Student: The target is TsaE from Spirochaetota, a protein involved in making the tRNA modification threonylcarbamoyladenosine.

Its sequence: MAFVVKILDQVLLEGLEDAVKTILSITGVKTNLFLSGNPGAGKTTFVRALVKFLGSRDLALSPSFSLMNLYSFPEGTIYHLDLYRLDDIEEAFDLDIEEILYSHETKLIEWADKFPSLMKNGYQIVFEINQDFSRKITLLKV

The starting nanobody: QVQLVESGGGLVQPGRSLRLSCAASGYSSSILRMAWYRQAPGKQRELVASIFSNGSTFYADSVKGRFTISRDNGKNTVYLQMNSLKPEDTAVYYCNVDGNSYWGQGTQVTVSS

Predicted complex (target, then binder):
């Protein structure tokens, strides 16, 4: 069952790197990170900061059209998946997404809450926009 | 001001050991990742080993089983125990912390008969 591990409230853009570091210190780097929140809530900005923080030279872009982007960093590979365009879970199985989720790599998965059965063995990060446009970032163990 | 000071290098014969250390200062928050890189003449800098605050480690294939990385979080210091040294390990060794783009002077390791 999912439970809250950490809440980072009132996060501004200049505090994003510290938020990334705090989250990774709890989750570890080689795990499943399921990103939830409305469009524009900060998921892609967070991914960009995380990929840069880990030392990747790759530019993190939304993988909505390609389903998956791969970024290299010194310790391995970051799999950045966006499940938005998948119609059902059978498509995920056909694309070997389950194999990727069990791998010992860094996985960043957007829109995984469309398929709750995939949201396990990792952490969920929920992004919310406060009225002053700062972010509330909630970390859950799943 | 962020500072990285590497030490412990030297000239040694093949099969011998060295222990490198690196002190990181000027940081206002905890350090997630501490790492050792090396650069041989004419080659690109490459990751040798890294260690995260939760204790997990990574090693380049060329050093697995011979090198051991460790850290002292209280001193923000990272160590590299290098056993069974080979001529191919000859390089300047650099430490780095997190995604910092700032590099120290490094410490020279030369393995030669």
């Amino acid at each position: 069952m999912a439970f809250v591990v950490k809440i980072l409230d009132q996060v501004l853009l200049e505090g994003l790197e510290d938020a990334v570091k705090t989250i990774l210190s709890i989750t570890g780097v080689k795990t499943n990170l399921f990103l939830s929140g409305n469009p524009g809530a900060g998921k892609t900005t967070f991914v960009r900061a995380l990929v840069k923080f880990l030392g990747s030279r790759d530019l993190a872009l939304s993988p909505s059209f390609s389903l998956m982007n791969l970024y290299s960093f010194p310790e391995g590979t970051i799999y950045h998946l966006d499940l938005y365009r998948l119609d059902d879970i059978e498509e995920a199985f056909d694309l070997d997404i389950e194999e990727i989720l069990y791998s010992h790599e860094t996985k960043l998965i957007e829109w995984a809450d469309k398929f709750p059965s995939l949201m396990k063995n990792g952490y969920q990060i929920v992004f919310e926009i406060n009225q002053d446009f700062s972010r509330k970032i909630t970390l859950l163990k799943v | 001001q962020v500072q990285l000071v590497e030490s412990g290098g030297g000239l040694v014969q093949p099969g011998r050991s060295l222990r490198l250390s690196c002190a990181a200062s000027g940081y206002s928050s905890s350090i997630l990742r501490m790492a050792w890189y090396r650069q041989a003449p004419g080659k690109q800098r490459e990751l040798v080993a890294s260690i995260f605050s939760n204790g997990s480690t990574f090693y380049a294939d060329s050093v697995k089983g011979r090198f051991t990385i460790s850290r002292d979080n209280g001193k923000n210091t990272v160590y590299l125990q290098m056993n069974s040294l080979k001529p191919e390990d000859t390089a300047v060794y650099y430490c780095n912390v997190d995604g910092n783009s700032y590099w120290g002077q490094g410490t020279q390791v030369t393995v030669s008969s």

Where is the site?

Tutor: Numbering each chain sequentially, it spans the target's helical Lys21, Leu24, Ser25, Phe53 and Leu54, plus loop residues including Val29, Gly55, Pro74 and Glu75. All structures and effects here come from computer prediction, with nothing measured in a lab.

Student: What does S50E do in the binder's CDR2?

Tutor: It is predicted to bind much more weakly. Ser50 hydrogen-bonds to the target's Glu75, whereas the variant finds no reliable pose. A longer, acidic side chain may crowd and repel Glu75.

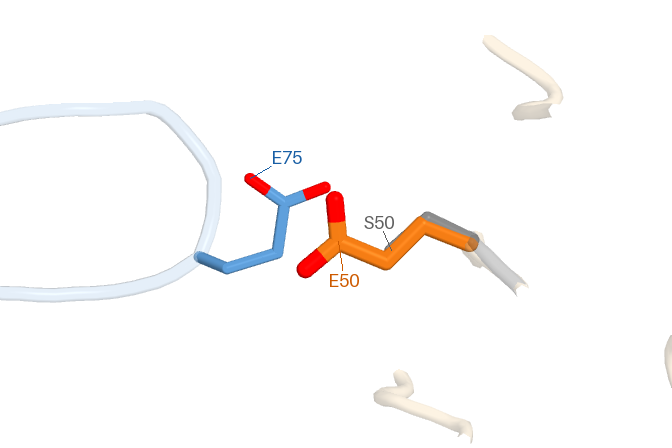
S50E overlaid on the parent's pose near Glu75, with the old side chain gray, the new one orange and target residues blue. The close-ups each come from a single predicted structure, whose polar contacts are dashed; some don't hold up in repeat predictions, and the text doesn't count them.

Student: And the opposite charge, S50R?

Tutor: It also falls far behind in the prediction, with no dependable pose. Arginine could in principle pair with the target's Glu75, so size may matter more than charge here.

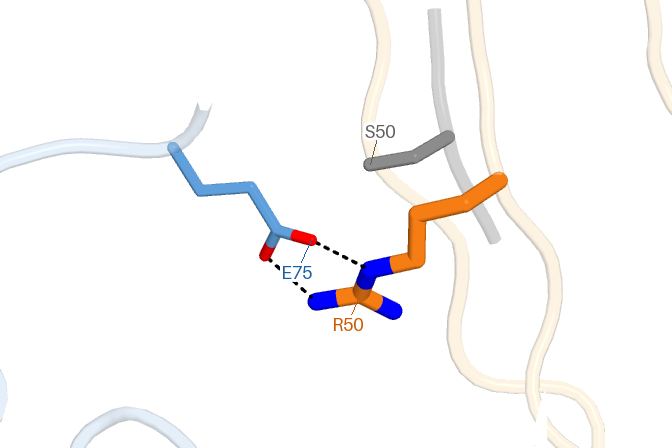
S50R overlaid on the parent's pose near the target's Glu75.

Student: What about S56D, also in CDR2?

Tutor: The modelled interaction gets much stronger, and this becomes the parent. Neither serine nor aspartate steadily touches the target, so direct contacts don't explain it. Elsewhere, contacts are traded: the binder's Ser29 gains a hydrogen bond to the target's Asp18, for instance, while its Arg33 loses one to the target's Leu54 backbone.

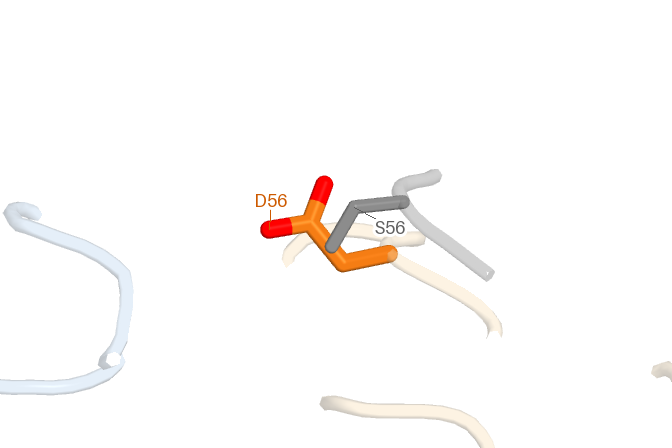
S56D, with no target residue close enough to draw.

Student: How does L32F fare in CDR1?

Tutor: Predicted affinity is about the same, so the parent stays. Leu32 rests against the target's Leu24 and Phe53, and the larger ring also reaches Lys21, Ser25 and Val29. Losses elsewhere, including that bond to Asp18, may offset the extra packing.

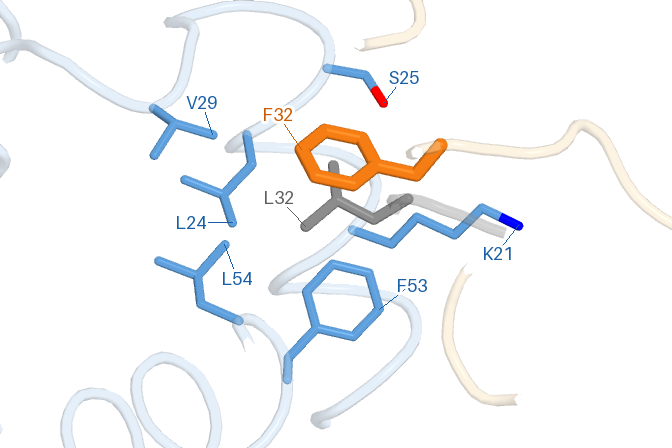
L32F among the target's Lys21, Leu24, Ser25, Val29, Phe53 and Leu54.

Student: What happens with G99P in CDR3?

Tutor: It is expected to reduce affinity sharply. Gly99 only grazes the target's Lys52, Phe53 and Gly55, yet with proline the model cannot place the binder confidently. Proline's restricted backbone may distort the loop.

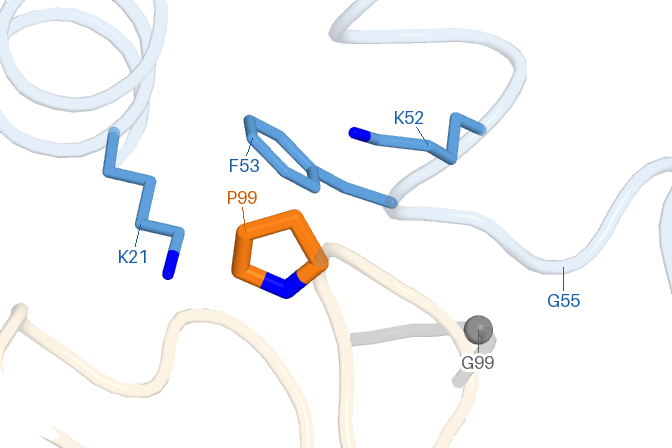
G99P overlaid on the parent's pose near the target's Lys21, Lys52, Phe53 and Gly55.

Student: And L32E?

Tutor: The modelled interaction gets far weaker. The binder docks differently, with Glu32 away from the target's Leu24 and Phe53 and against Val29, Leu54 and the like-charged Glu75. The original hydrophobic patch probably accommodates a charge poorly.

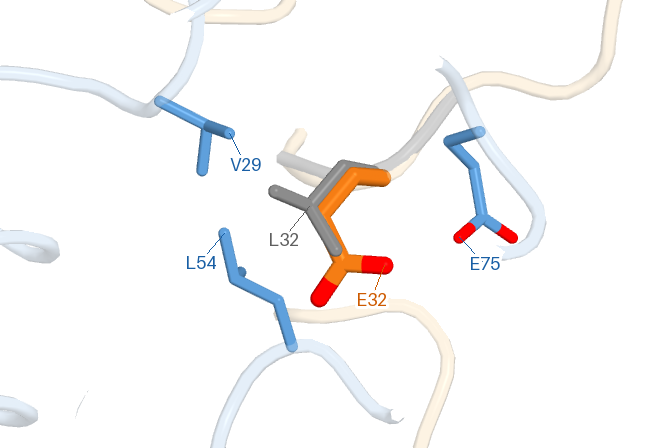
L32E near the target's Val29, Leu54 and Glu75, with the binders superimposed.

Student: What about S29Y/S30T/S50G together?

Tutor: That variant comes out far behind in the prediction and has no convincing pose. In the parent, Ser29 hydrogen-bonds to the target's Asp18 and Lys21, the Ser30 backbone to Lys21, and Ser50 to Glu75. Tyrosine adds bulk and glycine removes a hydroxyl, but no single replacement can be blamed.

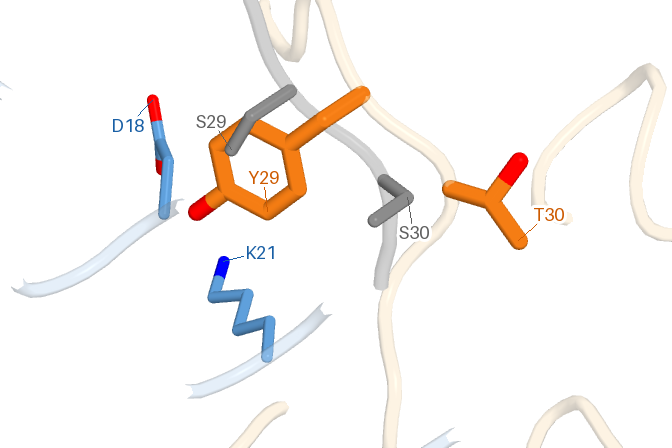
S29Y/S30T overlaid on the parent's pose near the target's Asp18 and Lys21.

Student: How about R33Y in CDR1?

Tutor: It is predicted to bind far more weakly. Arg33 lies against the target's Leu54 and forms a salt bridge with Glu75. Tyr33, in a different pose, instead meets Gly28 and hydrogen-bonds to the Ser25 backbone. The charge pair probably helps orient the binder.

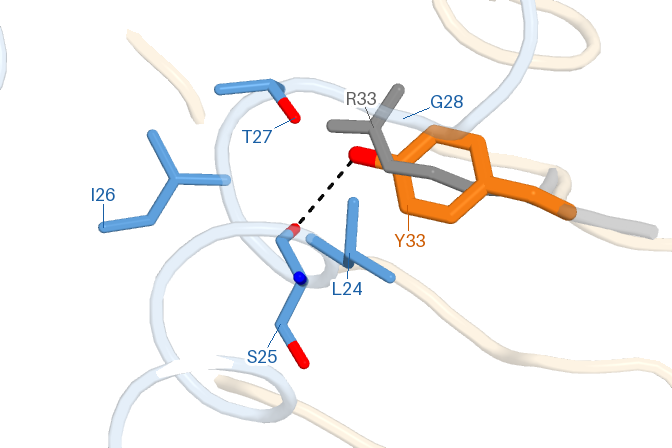
R33Y near the target's Leu24, Ser25 and Gly28, with the binders superimposed.

Student: And G99Y?

Tutor: It is expected to enhance affinity, and it joins S56D in the parent. Where glycine made only glancing contact, tyrosine lies across the target's Phe53, Leu54, Gly55, Pro74 and Glu75, and hydrogen-bonds to Glu75. A broad ring with a polar tip seems to suit this mixed surface.

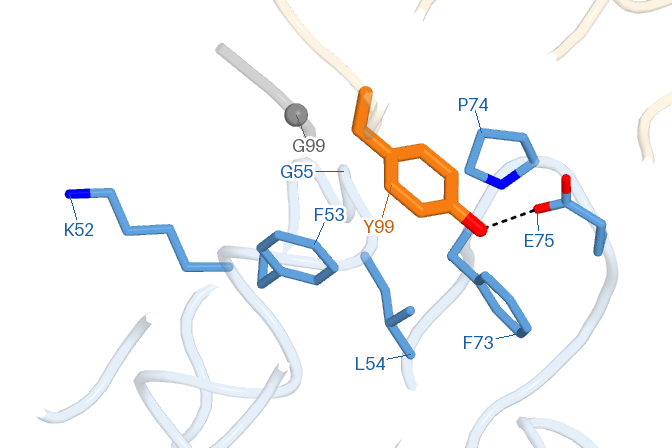
G99Y beside the target's Phe53, Leu54, Gly55, Pro74 and Glu75.

Student: What does S50H/F52Y/Y99T do?

Tutor: The modelled interaction gets much weaker, and the pose shifts. His50 and Tyr52 both hydrogen-bond to the target's Glu75, but Thr99 keeps only Phe53 from tyrosine's footprint, and the binder's Arg33 loses its salt bridge. The new bonding apparently cannot compensate, though the replacements' effects are inseparable.

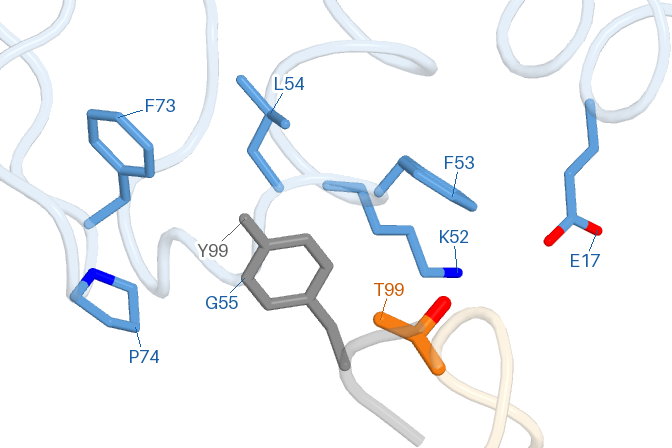
Y99T near the target's Phe53, Leu54, Gly55 and Pro74.

Student: What about S50K?

Tutor: It lands far behind in the prediction. Ser50's hydrogen bond to the target's Glu75 gives way to an uncertain pose. Long side chains of either charge fare alike here, suggesting limited room.

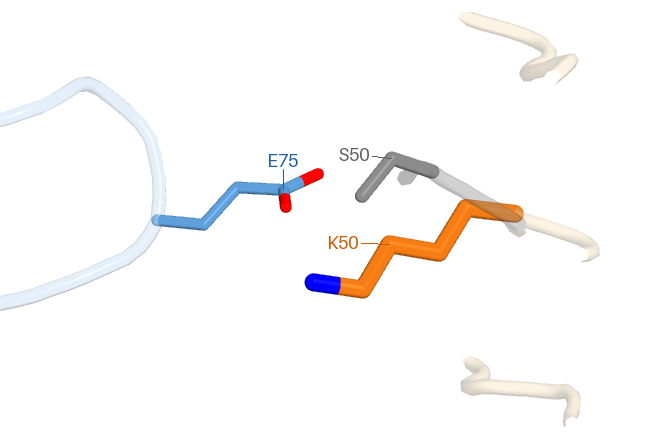
S50K overlaid on the parent's pose near the target's Glu75.

Student: And S28T in CDR1?

Tutor: Predicted binding is essentially unchanged, and the parent stays. Neither residue makes lasting contact with the target, so the added methyl group presumably has little to act on.

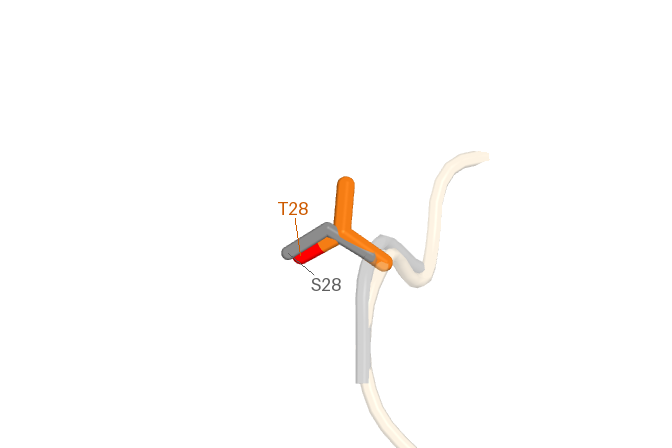
S28T, with no target residue near enough to show.

Student: How does N100D fare in CDR3?

Tutor: It comes out level in the prediction and is not kept. Asparagine and aspartate alike lack a steady partner on the target.

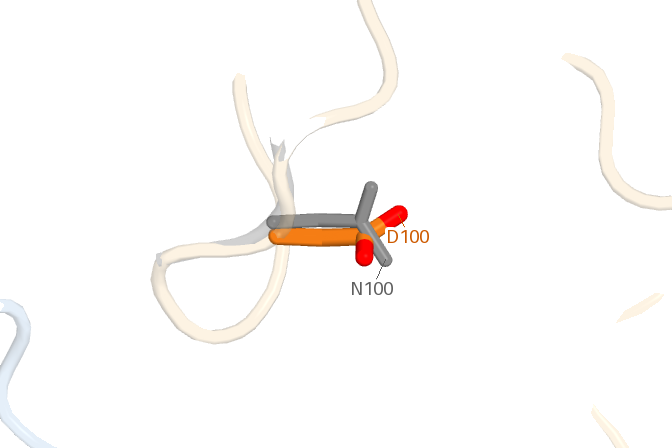
N100D, with no target residue within drawing range.

Student: What about I31L/S53V/D98G?

Tutor: It is expected to reduce affinity greatly. Position 31 stays out of steady contact, and Val53 presses on the target's Ser25, which serine only brushed. Gly98 loses aspartate's salt bridge to the target's Lys21 and its packing against Phe53. That loss or a more flexible loop could contribute, but the other replacements might too.

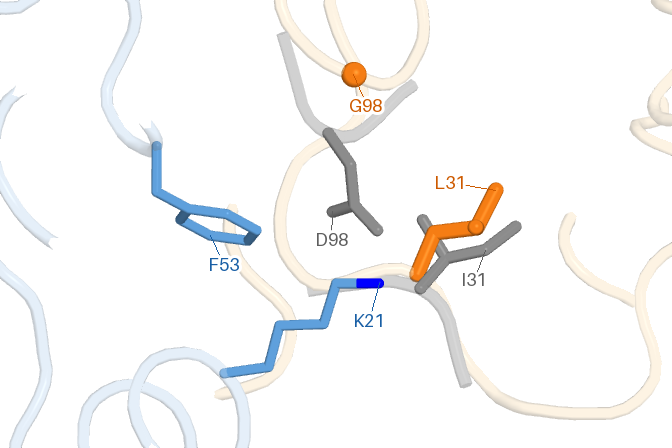
D98G/I31L near the target's Lys21 and Phe53.

Student: And D98E?

Tutor: The modelled interaction holds about steady, so Asp98 stays. Glutamate keeps the salt bridge and leans on the target's Lys21 instead of Phe53. Lysine's flexibility may accommodate either acid.

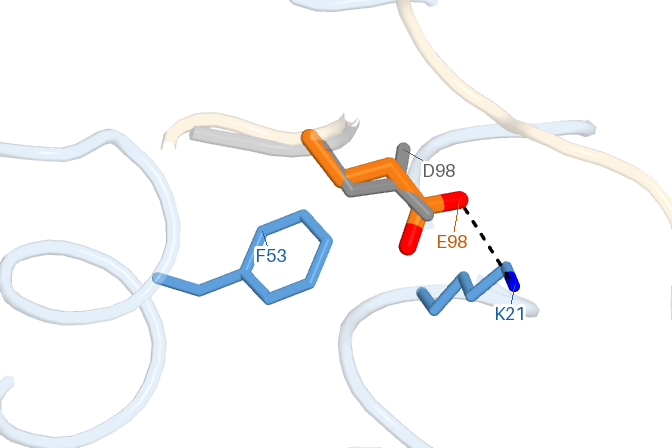
D98E beside the target's Lys21 and Phe53.

Student: What does R33K do?

Tutor: It is predicted to bind more weakly. Lysine retains the salt bridge to the target's Glu75 and also packs against it, so the contacts offer no clear explanation. Arginine's flat guanidinium group may pair better with the carboxylate.

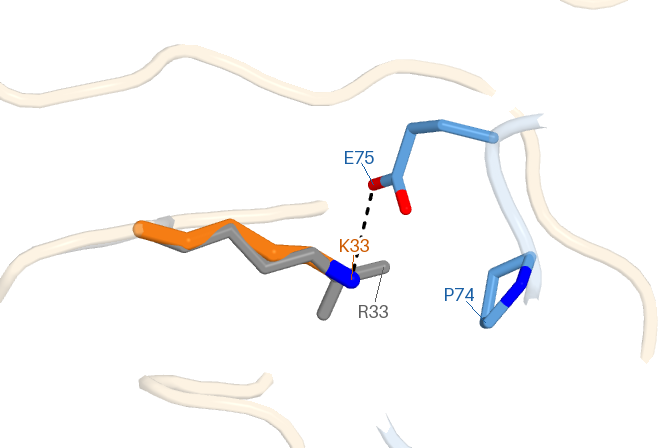
R33K beside the target's Pro74 and Glu75.

Student: How about S28T/L32F/S50T?

Tutor: It is predicted to bind more tightly and becomes the parent. Thr28 remains out of steady contact. Phe32 keeps the target's Leu24 and Phe53, trading Ser25 for Lys21 and Val29. Thr50 preserves the hydrogen bond to Glu75 and adds packing there. The gain comes even though the binder's Asp98 loses its salt bridge.

S28T and L32F each changed little alone, the latter in an earlier parent. S50T is never tested alone, so the credit belongs to the combination.

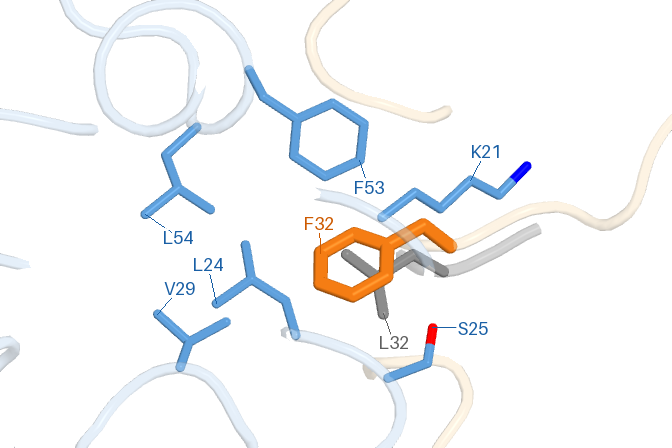
L32F amid the target's Lys21, Leu24, Ser25, Val29, Phe53 and Leu54.

Student: Which design is best overall?

Tutor: That one, carrying S28T/L32F/S50T/S56D/G99Y. It has a confidently modelled interface and is predicted to bind far more tightly than the starting nanobody.

Its sequence: QVQLVESGGGLVQPGRSLRLSCAASGYTSSIFRMAWYRQAPGKQRELVATIFSNGDTFYADSVKGRFTISRDNGKNTVYLQMNSLKPEDTAVYYCNVDYNSYWGQGTQVTVSS

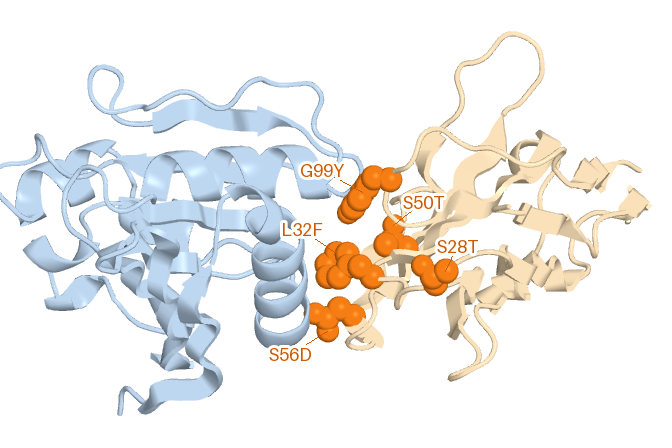
The final complex, with the target pale blue, the binder pale orange and side chains differing from the start as orange spheres.

Student: So what does this target want from a binder?

Tutor: The predictions favor surrounding the target's Glu75 with arginine at binder position 33, a small hydroxyl side chain at 50 and tyrosine at 99, which also covers the target's Leu54, Gly55 and Pro74. The binder's Leu47, Phe52 and Phe58 pack around Glu75 too.

The target's Leu24 and Phe53 suit a hydrophobic residue at binder position 32, leucine or phenylalanine. Aspartate is favored at 56 for reasons that remain unclear. Either acid serves at 98, although its salt bridge appears dispensable.

The predictions argue against long, charged side chains at 50, glutamate at 32, proline at 99, and replacing Arg33 with tyrosine or even lysine.